Substitutions in a nanobody modelled against a BrnT family toxin

The target was a bacterial BrnT family toxin, with the sequence: MDIDFDPVKNAANIARRGLDFADAALMWREGPVVEIEDDRSDYGELRMIAVGRVRGRVCVAVYTDRGPVRRIISFRKANRREINAYQAWAAQQE

The starting nanobody (VHH), numbered sequentially along the chain, was: QVQLVESGGGLVQAGDSLRLSCAASGRNFSTRSMGWFRQALGKEREFVAVIAAPRGRTYYTDSVKGRFTISRDNAKNTVYLQMNSLKPEDTAVYYCARTKIIYLNGNPIEIIPDYWGQGTQVTVSS

This is the structural model for those sequences.
Amino acid sequence: MDIDFDPVKNAANIARRGLDFADAALMWREGPVVEIEDDRSDYGELRMIAVGRVRGRVCVAVYTDRGPVRRIISFRKANRREINAYQAWAAQQE
Amino acid sequence: QVQLVESGGGLVQAGDSLRLSCAASGRNFSTRSMGWFRQALGKEREFVAVIAAPRGRTYYTDSVKGRFTISRDNAKNTVYLQMNSLKPEDTAVYYCARTKIIYLNGNPIEIIPDYWGQGTQVTVSS
């Protein structure tokens, strides 16, 4: 899976949040990943919200796939509500 | 801003086929997952089928697998449910819905409708 992103947005995210968009890919290596179709706005493209672990911390990434390339749109730490929801969903594993 | 209008319901005999259509209005039809639910008299509305926005994967409740096929035509903003080998227990009001799918490790674990059509009656007699 190839990762892409806006380098200006990433630089701002590193400065503000200490999080590098390139590290979002670790979410799919560490697992489990909960993904939800992003219906919060009319984006004109399919966006997904992914919640998963990045170096043990629960994070939230928004992405859109463009062919074989996953473009990261935003990347942040999960808040308490999101962590709780993630844990509940992850526990449904059979 | 989303309107969903079902059509194609009717009275048929067991073993017959029927095709339901759902015309969607509003933006983002092609970027949204769409589904069919049904409600038999006196019962809770239940999931039937969904066609996911990513890659068009389809998922079905067990009782309709192999008999029903969901499809979509993005040019016409329309979702279809082809129902073959109909049984009396398929009798219900069928609802089209715009949905959101929650995935765990790529597998759907929850299907959440957020907009509903008005429903179309399907009655299967023996």

All structures and effects on binding were computed, and none was measured.

The first design, Y103L with I109Y in CDR3, was predicted to underperform the starting nanobody, which served as the reference. The binder's Tyr103 had packed against Glu35 and Met48 of the target and hydrogen-bonded to Glu37. Leucine kept only the packing and backbone pairing with Glu35. Tyr109 retained the contact with target Trp89 and added a hydrogen bond to Gln92, but the binder's Ile102 lost Trp89. The smaller side chain at 103 may have cost more than the new bond returned.

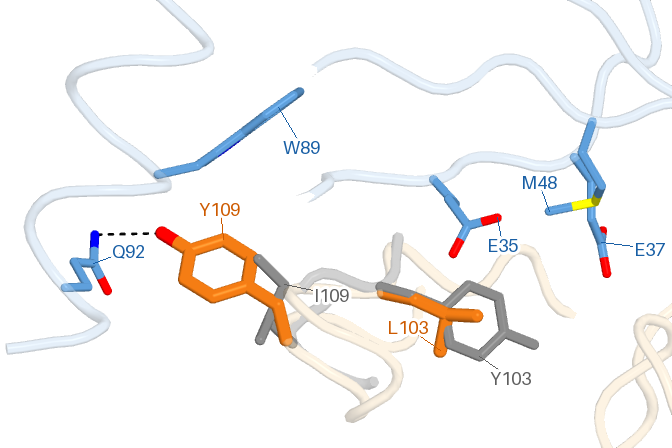
Y103L and I109Y near target Glu35, Glu37, Met48, Trp89 and Gln92, with old side chains in gray, new ones in orange and target residues in blue. Only one of the repeated predictions is pictured each time, with dashes for its possible hydrogen bonds; the text counts only contacts that most of the models share.

For L104E with G106K, also in CDR3, the predicted affinity showed a steep decline from the reference. The binder's Leu104 had rested on Ala90 and Gln93 in a target helix, while Gly106 grazed target Glu35. The variant could not be placed reliably on the target, so its contacts were unknown. A charge replacing the nonpolar leucine and a long side chain replacing glycine were both plausible causes.

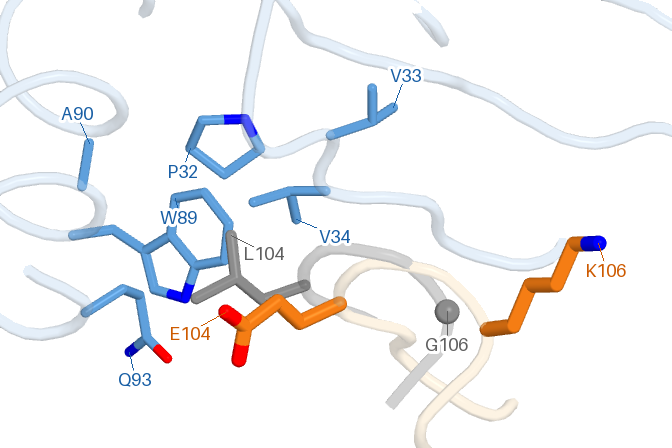
L104E and G106K with target Pro32, Val34, Trp89, Ala90 and Gln93.

According to the model, Y103W with E110R probably left recognition of the target intact. Tryptophan preserved the packing and backbone bond to target Glu35, although it lost Met48 and the hydrogen bond to Glu37. Arg110 lay against target Trp89, which the glutamate had only brushed. Either a large aromatic ring sufficed at 103 or the two CDR3 substitutions offset each other. The reference was kept.

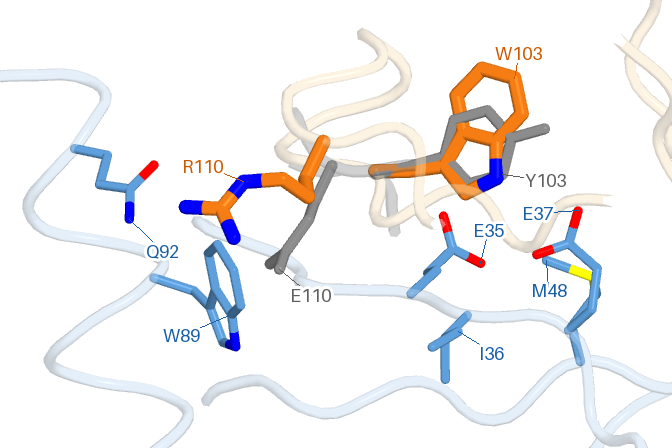
Y103W and E110R near target Glu35, Glu37, Met48 and Trp89.

N28T in CDR1 with G106D in CDR3 was predicted to be neutral for binding. Threonine still touched Asp42 of the target but lacked the asparagine's hydrogen bond, and Asp106 made no lasting contact. The bond from the binder's Tyr103 to target Glu37 also disappeared. Neither hydrogen bond seemed essential, and glycine was evidently not required at 106. Neither substitution was retained.

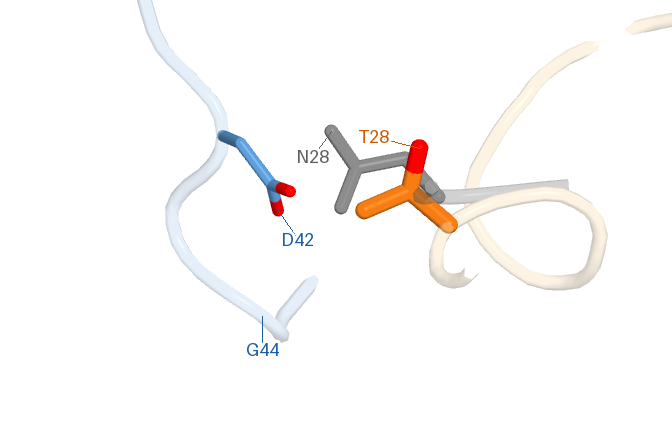
N28T beside target Asp42 and Gly44.

With S33H in CDR1 and I102M in CDR3, the modelled affinity fell sharply. Histidine kept the serine's hydrogen bond to target Glu37 and also packed against it. Methionine stayed on target Trp89 but exchanged Ile36 for Val34. Meanwhile Ala53 and Pro54 of the binder's CDR2 lost target Leu46. The bulkier histidine may have displaced the neighboring loop, or the flexible methionine may have fitted less well than branched isoleucine.

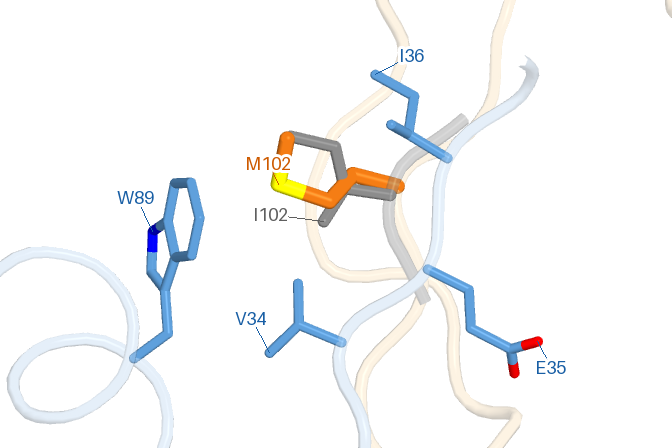
I102M among target Val34, Ile36 and Trp89.

The variant combining P54I in CDR2 with Y103K was predicted to bind far less well than the reference. Isoleucine packed on target Leu46 as proline had. Lysine kept just the backbone bond to target Glu35, giving up the ring's contacts with Glu35, Glu37 and Met48. Despite the nearby acids it formed no salt bridge, suggesting that this site valued a broad ring over a positive charge. Losing the rigid proline may also have mattered.

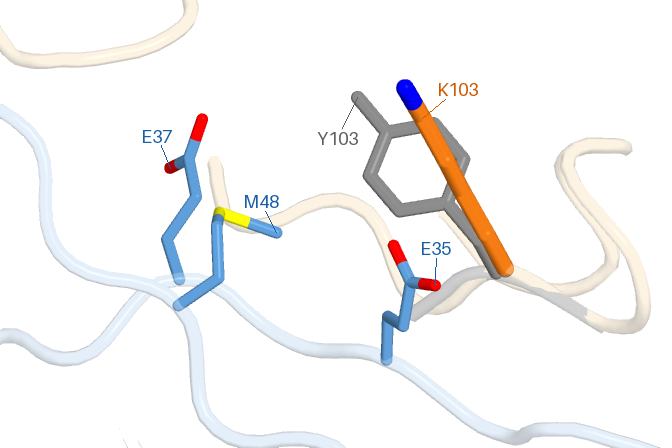
Y103K near target Glu35, Glu37 and Met48.

R32W in CDR1 with L104R brought a large decline in predicted affinity. The binder's Arg32 had lain against target Asp39 and hydrogen-bonded to the backbone of Ser41, and Leu104 had covered target Ala90 and Gln93. No dependable binding geometry emerged for the variant. Both charges at 104 had now accompanied this result, consistent with a preference for an uncharged side chain, although each came with a second substitution.

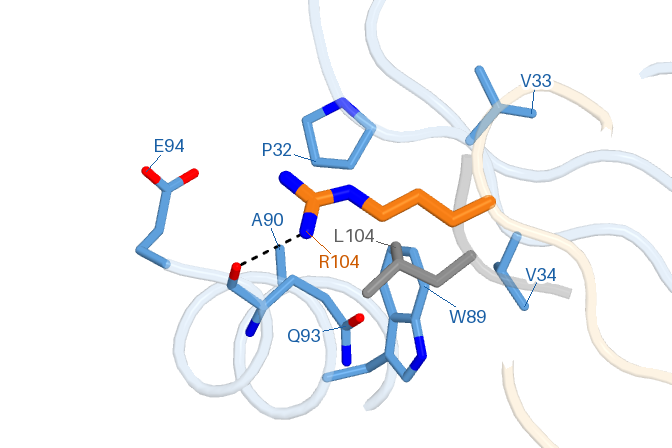
L104R with target Pro32, Ala90, Gln93 and Glu94.

T31I in CDR1 with I101L in CDR3 probably enhanced recognition of the target, according to the model. Ile31 kept the threonine's contacts with target Glu45 and Leu46 and extended to Gly44. Whereas Ile101 had simply packed against target Glu37, Leu101 hydrogen-bonded to it through its main chain, including a backbone-to-backbone bond. Leucine, which branches farther from the backbone, may have allowed closer pairing with the target strand. Both substitutions were carried forward in the new reference.

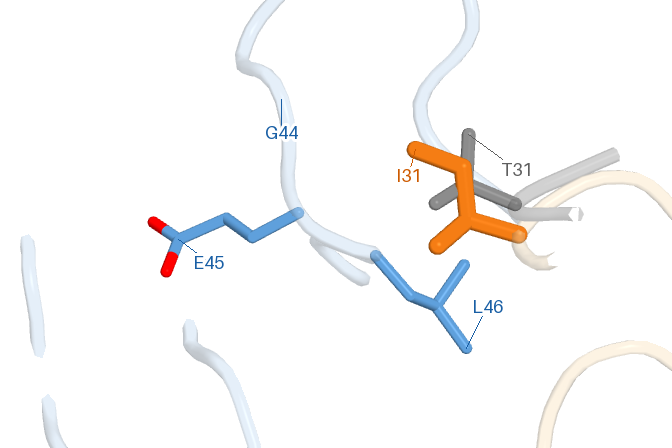
T31I against target Gly44, Glu45 and Leu46.

R27K with S33V, both in CDR1, was unfavorable for predicted binding. In the current reference, Arg27 formed a salt bridge with target Asp42, which lysine merely touched. Valine had no hydroxyl to continue the serine's hydrogen bond to target Glu37. The binder's Leu101 also lost its backbone pairing with Glu37, and Tyr103 its bond to the same residue, suggesting that serine helped organize this polar cluster.

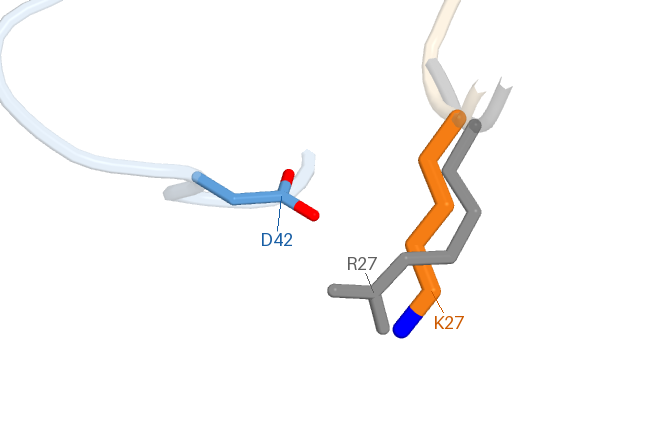
R27K beside target Asp42.

With R27N and the CDR3 substitution N107S, the computed affinity fell. The short, neutral Asn27 hardly reached target Asp42, and the salt bridge was gone. Binder position 107 had no persistent target contact as either asparagine or serine. The lost bridge was the only evident change at the interface, but an effect of Ser107 on the loop's shape could not be excluded.

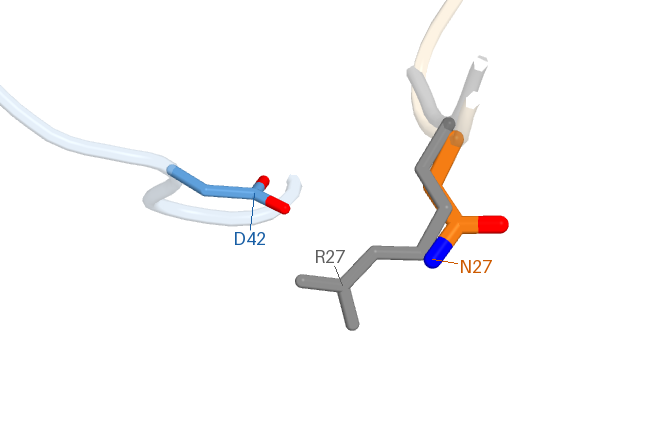
R27N near target Asp42.

The Y103K and D114N variant was expected to underperform the reference. Asn114, in CDR3, removed a negative charge that had sat close to target Asp39. Lys103, however, again retained only the backbone bond to target Glu35, and the binder's Leu101 lost its pairing with Glu37. Any relief of repulsion apparently failed to make up for the missing aromatic ring.

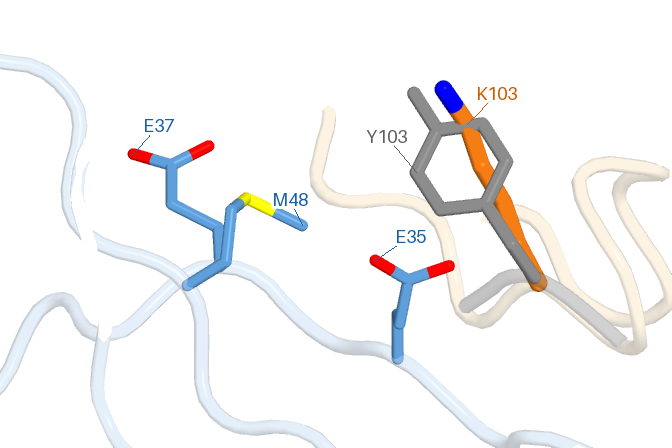
Y103K with target Glu35, Glu37 and Met48.

For R27Y with the CDR2 substitution A52S, the predicted affinity was an improvement over the reference. Tyr27 gave up the salt bridge to target Asp42 and made no stable contact in its place. Ser52 came just within reach of target Glu37, where alanine had made no steady contact. These contacts did not explain the gain, but they indicated that the bridge was dispensable in this combination. This design became the reference.

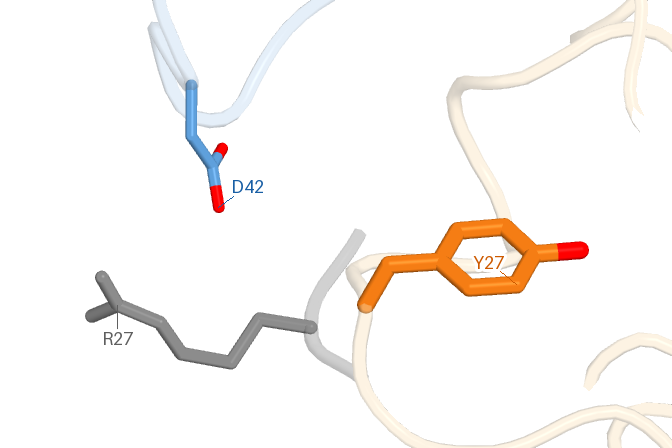
R27Y near target Asp42.

In the model, R32I with G106F probably impaired recognition severely. The binder's Arg32 by now only skimmed target Asp39, as did its isoleucine replacement. Phe106 packed against target Trp28, a contact that glycine had not made. No lost contact accounted for the decline. Since the small aspartate had been tolerated at 106, a bulky side chain there may have strained the loop, though removing arginine near an acidic target loop could also have contributed.

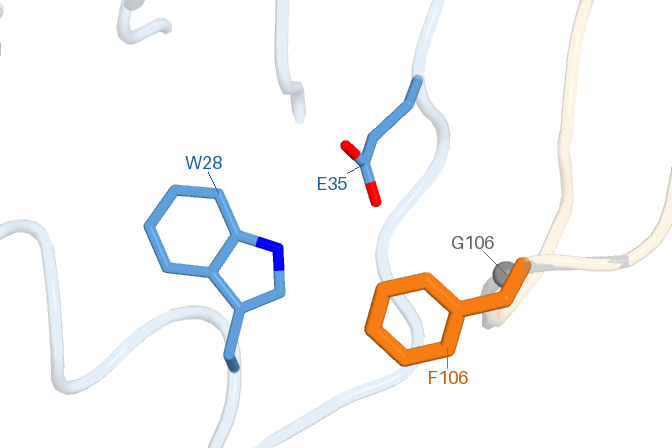
G106F with target Trp28 and Glu35.

A53F in CDR2 with L104I was predicted to be unfavorable for binding. Phenylalanine packed on target Leu46, which alanine had touched only lightly in this reference. Ile104 kept Ala90 and Gln93 of the target and added Pro32 and Val34. The contacts therefore offered no explanation, and more nonpolar contact did not by itself mean a better fit.

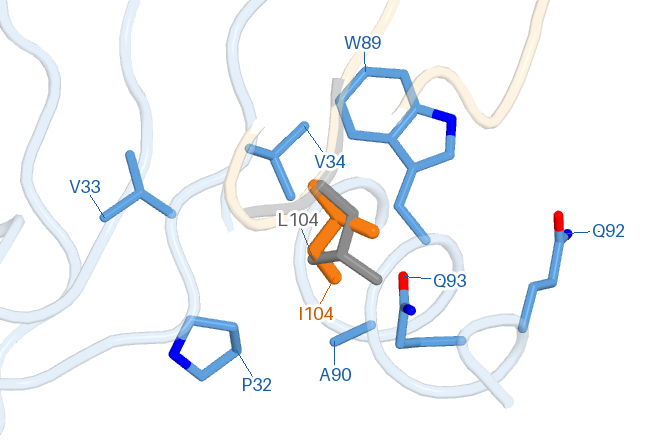
L104I among target Pro32, Val34, Ala90 and Gln93.

With L101F and G106H, the expected affinity dropped steeply. Phe101 lost the leucine's packing and main-chain hydrogen bonds to target Glu37, and the binder's Tyr103 no longer packed on that residue either. His106 made only glancing contact with target Trp28 and Glu35. A ring at 101 may have been too large for close strand pairing, although this design also placed bulk at 106.

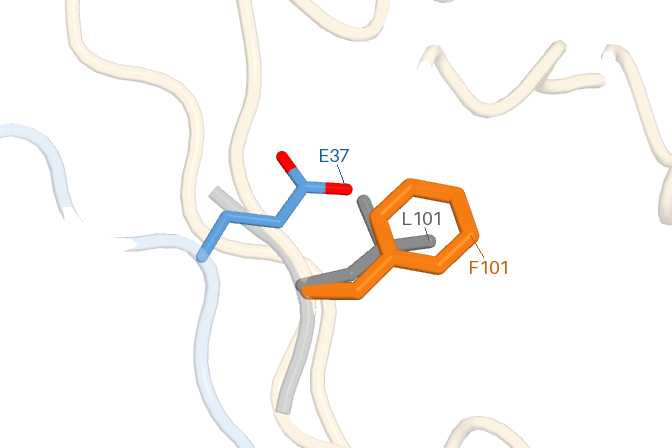
L101F beside target Glu37.

The variant carrying N28Y and L101E fell far short of the reference in predicted binding. Tyr28 packed on target Gly44, which asparagine had only brushed. Glu101 placed a negative charge beside target Glu37 and lost the main-chain bonds to it, while the binder's Tyr103 lost both its packing and its hydrogen bond there. Repulsion between the two carboxylates was the likeliest cause.

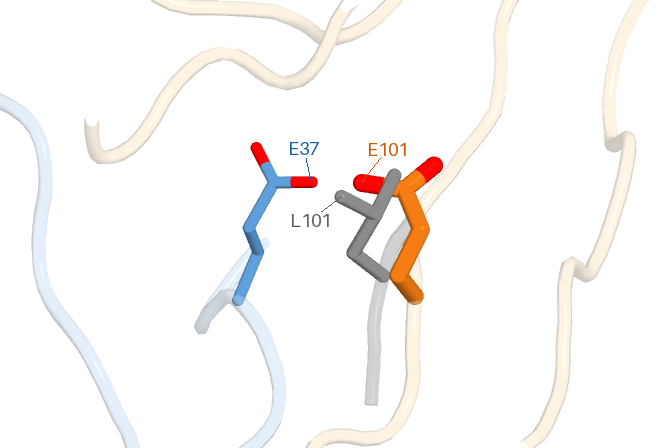
L101E next to target Glu37.

I31A with L101P gave a decline in predicted affinity. Alanine was too short to maintain the isoleucine's packing on target Glu45. Proline, which has no backbone amide hydrogen to donate, made none of the leucine's bonds to target Glu37, and the binder's Lys100 and Tyr103 also stopped packing against that residue. Either loss could have accounted for the result.

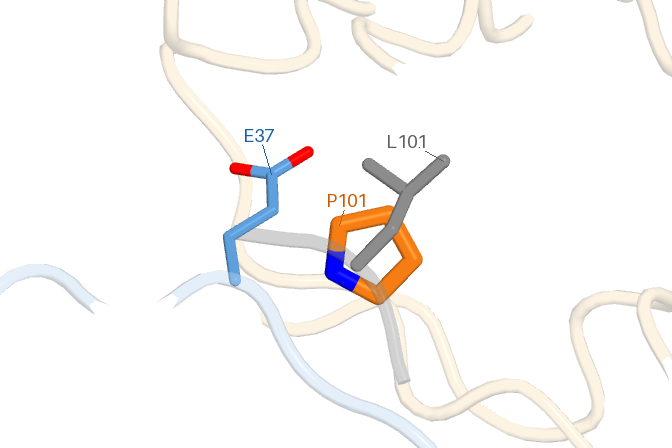
L101P near target Glu37.

The model indicated that S33A with I109V probably impaired recognition greatly. Val109 still packed on target Trp89, as isoleucine had. Ala33 could not hydrogen-bond to target Glu37, and the binder's Leu101 lost its main-chain bonds to that residue. This resembled the design containing S33V and again suggested that the serine hydroxyl supported the surrounding contacts, though the shorter Val109 may have shared responsibility.

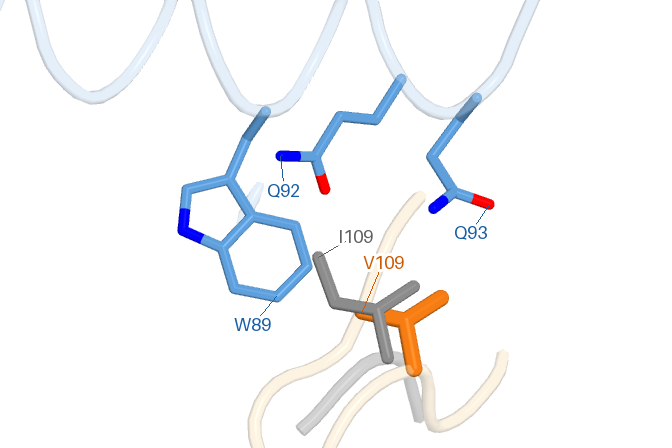
I109V with target Trp89, Gln92 and Gln93.

L101N with L104Y was predicted to be favorable for binding. Asn101 kept the packing and main-chain bonds to target Glu37 and added a side-chain hydrogen bond, its neutral amide being a plausible partner for the acid. Tyr104 retained target Ala90 and Gln93, spread onto Pro32 and hydrogen-bonded to Glu94. Elsewhere, the binder's Ala53, Pro54 and Ile109 gained packing on target Leu46, Met48 and Gln93, respectively. The contributions of the two substitutions were not separated, and both were kept.

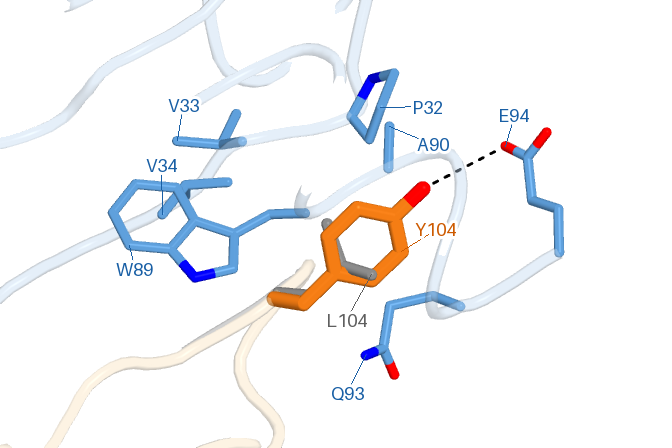
L104Y among target Pro32, Ala90, Gln93 and Glu94.

This last design was the best overall. It carried R27Y, T31I, A52S, L101N and L104Y, had a confidently modelled interface, and was predicted to bind far better than the starting nanobody. Its sequence was: QVQLVESGGGLVQAGDSLRLSCAASGYNFSIRSMGWFRQALGKEREFVAVISAPRGRTYYTDSVKGRFTISRDNAKNTVYLQMNSLKPEDTAVYYCARTKNIYYNGNPIEIIPDYWGQGTQVTVSS

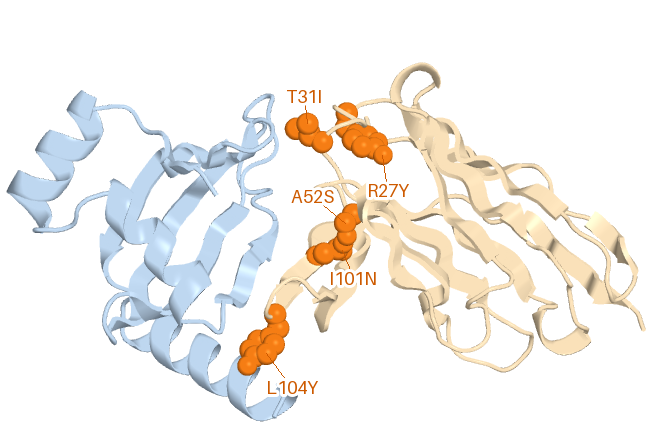
The final complex, with the target in pale blue, the binder in pale orange and side chains that differ from the start as orange spheres.

Overall, the predictions favored a CDR3 that paired its backbone with the target strand, through binder positions 101, 103 and 105 opposite Glu37, Glu35 and Val33. Target Glu37 was best served by neutral hydrogen-bond donors, namely the binder's Ser33, Asn101 and Tyr103. Position 103 suited an aromatic ring, and 104 an uncharged side chain, best of all tyrosine, bridging target Pro32 and the helix at Ala90 and Gln93. The favored designs kept isoleucines at 102 and 109 against target Trp89, nonpolar residues at 31, 53 and 54 around target Leu46, and Lys100 paired with target Asp39.

The predictions disfavored replacing the binder's Ser33, as well as an acid, ring or proline at 101, leucine or lysine at 103, either charge at 104, and large side chains at 106. Because substitutions were always made in pairs, these preferences remained inferences. Added positive charge did not improve predicted binding to this acidic surface, whereas the best design paired backbones closely and supplied well-placed neutral donors.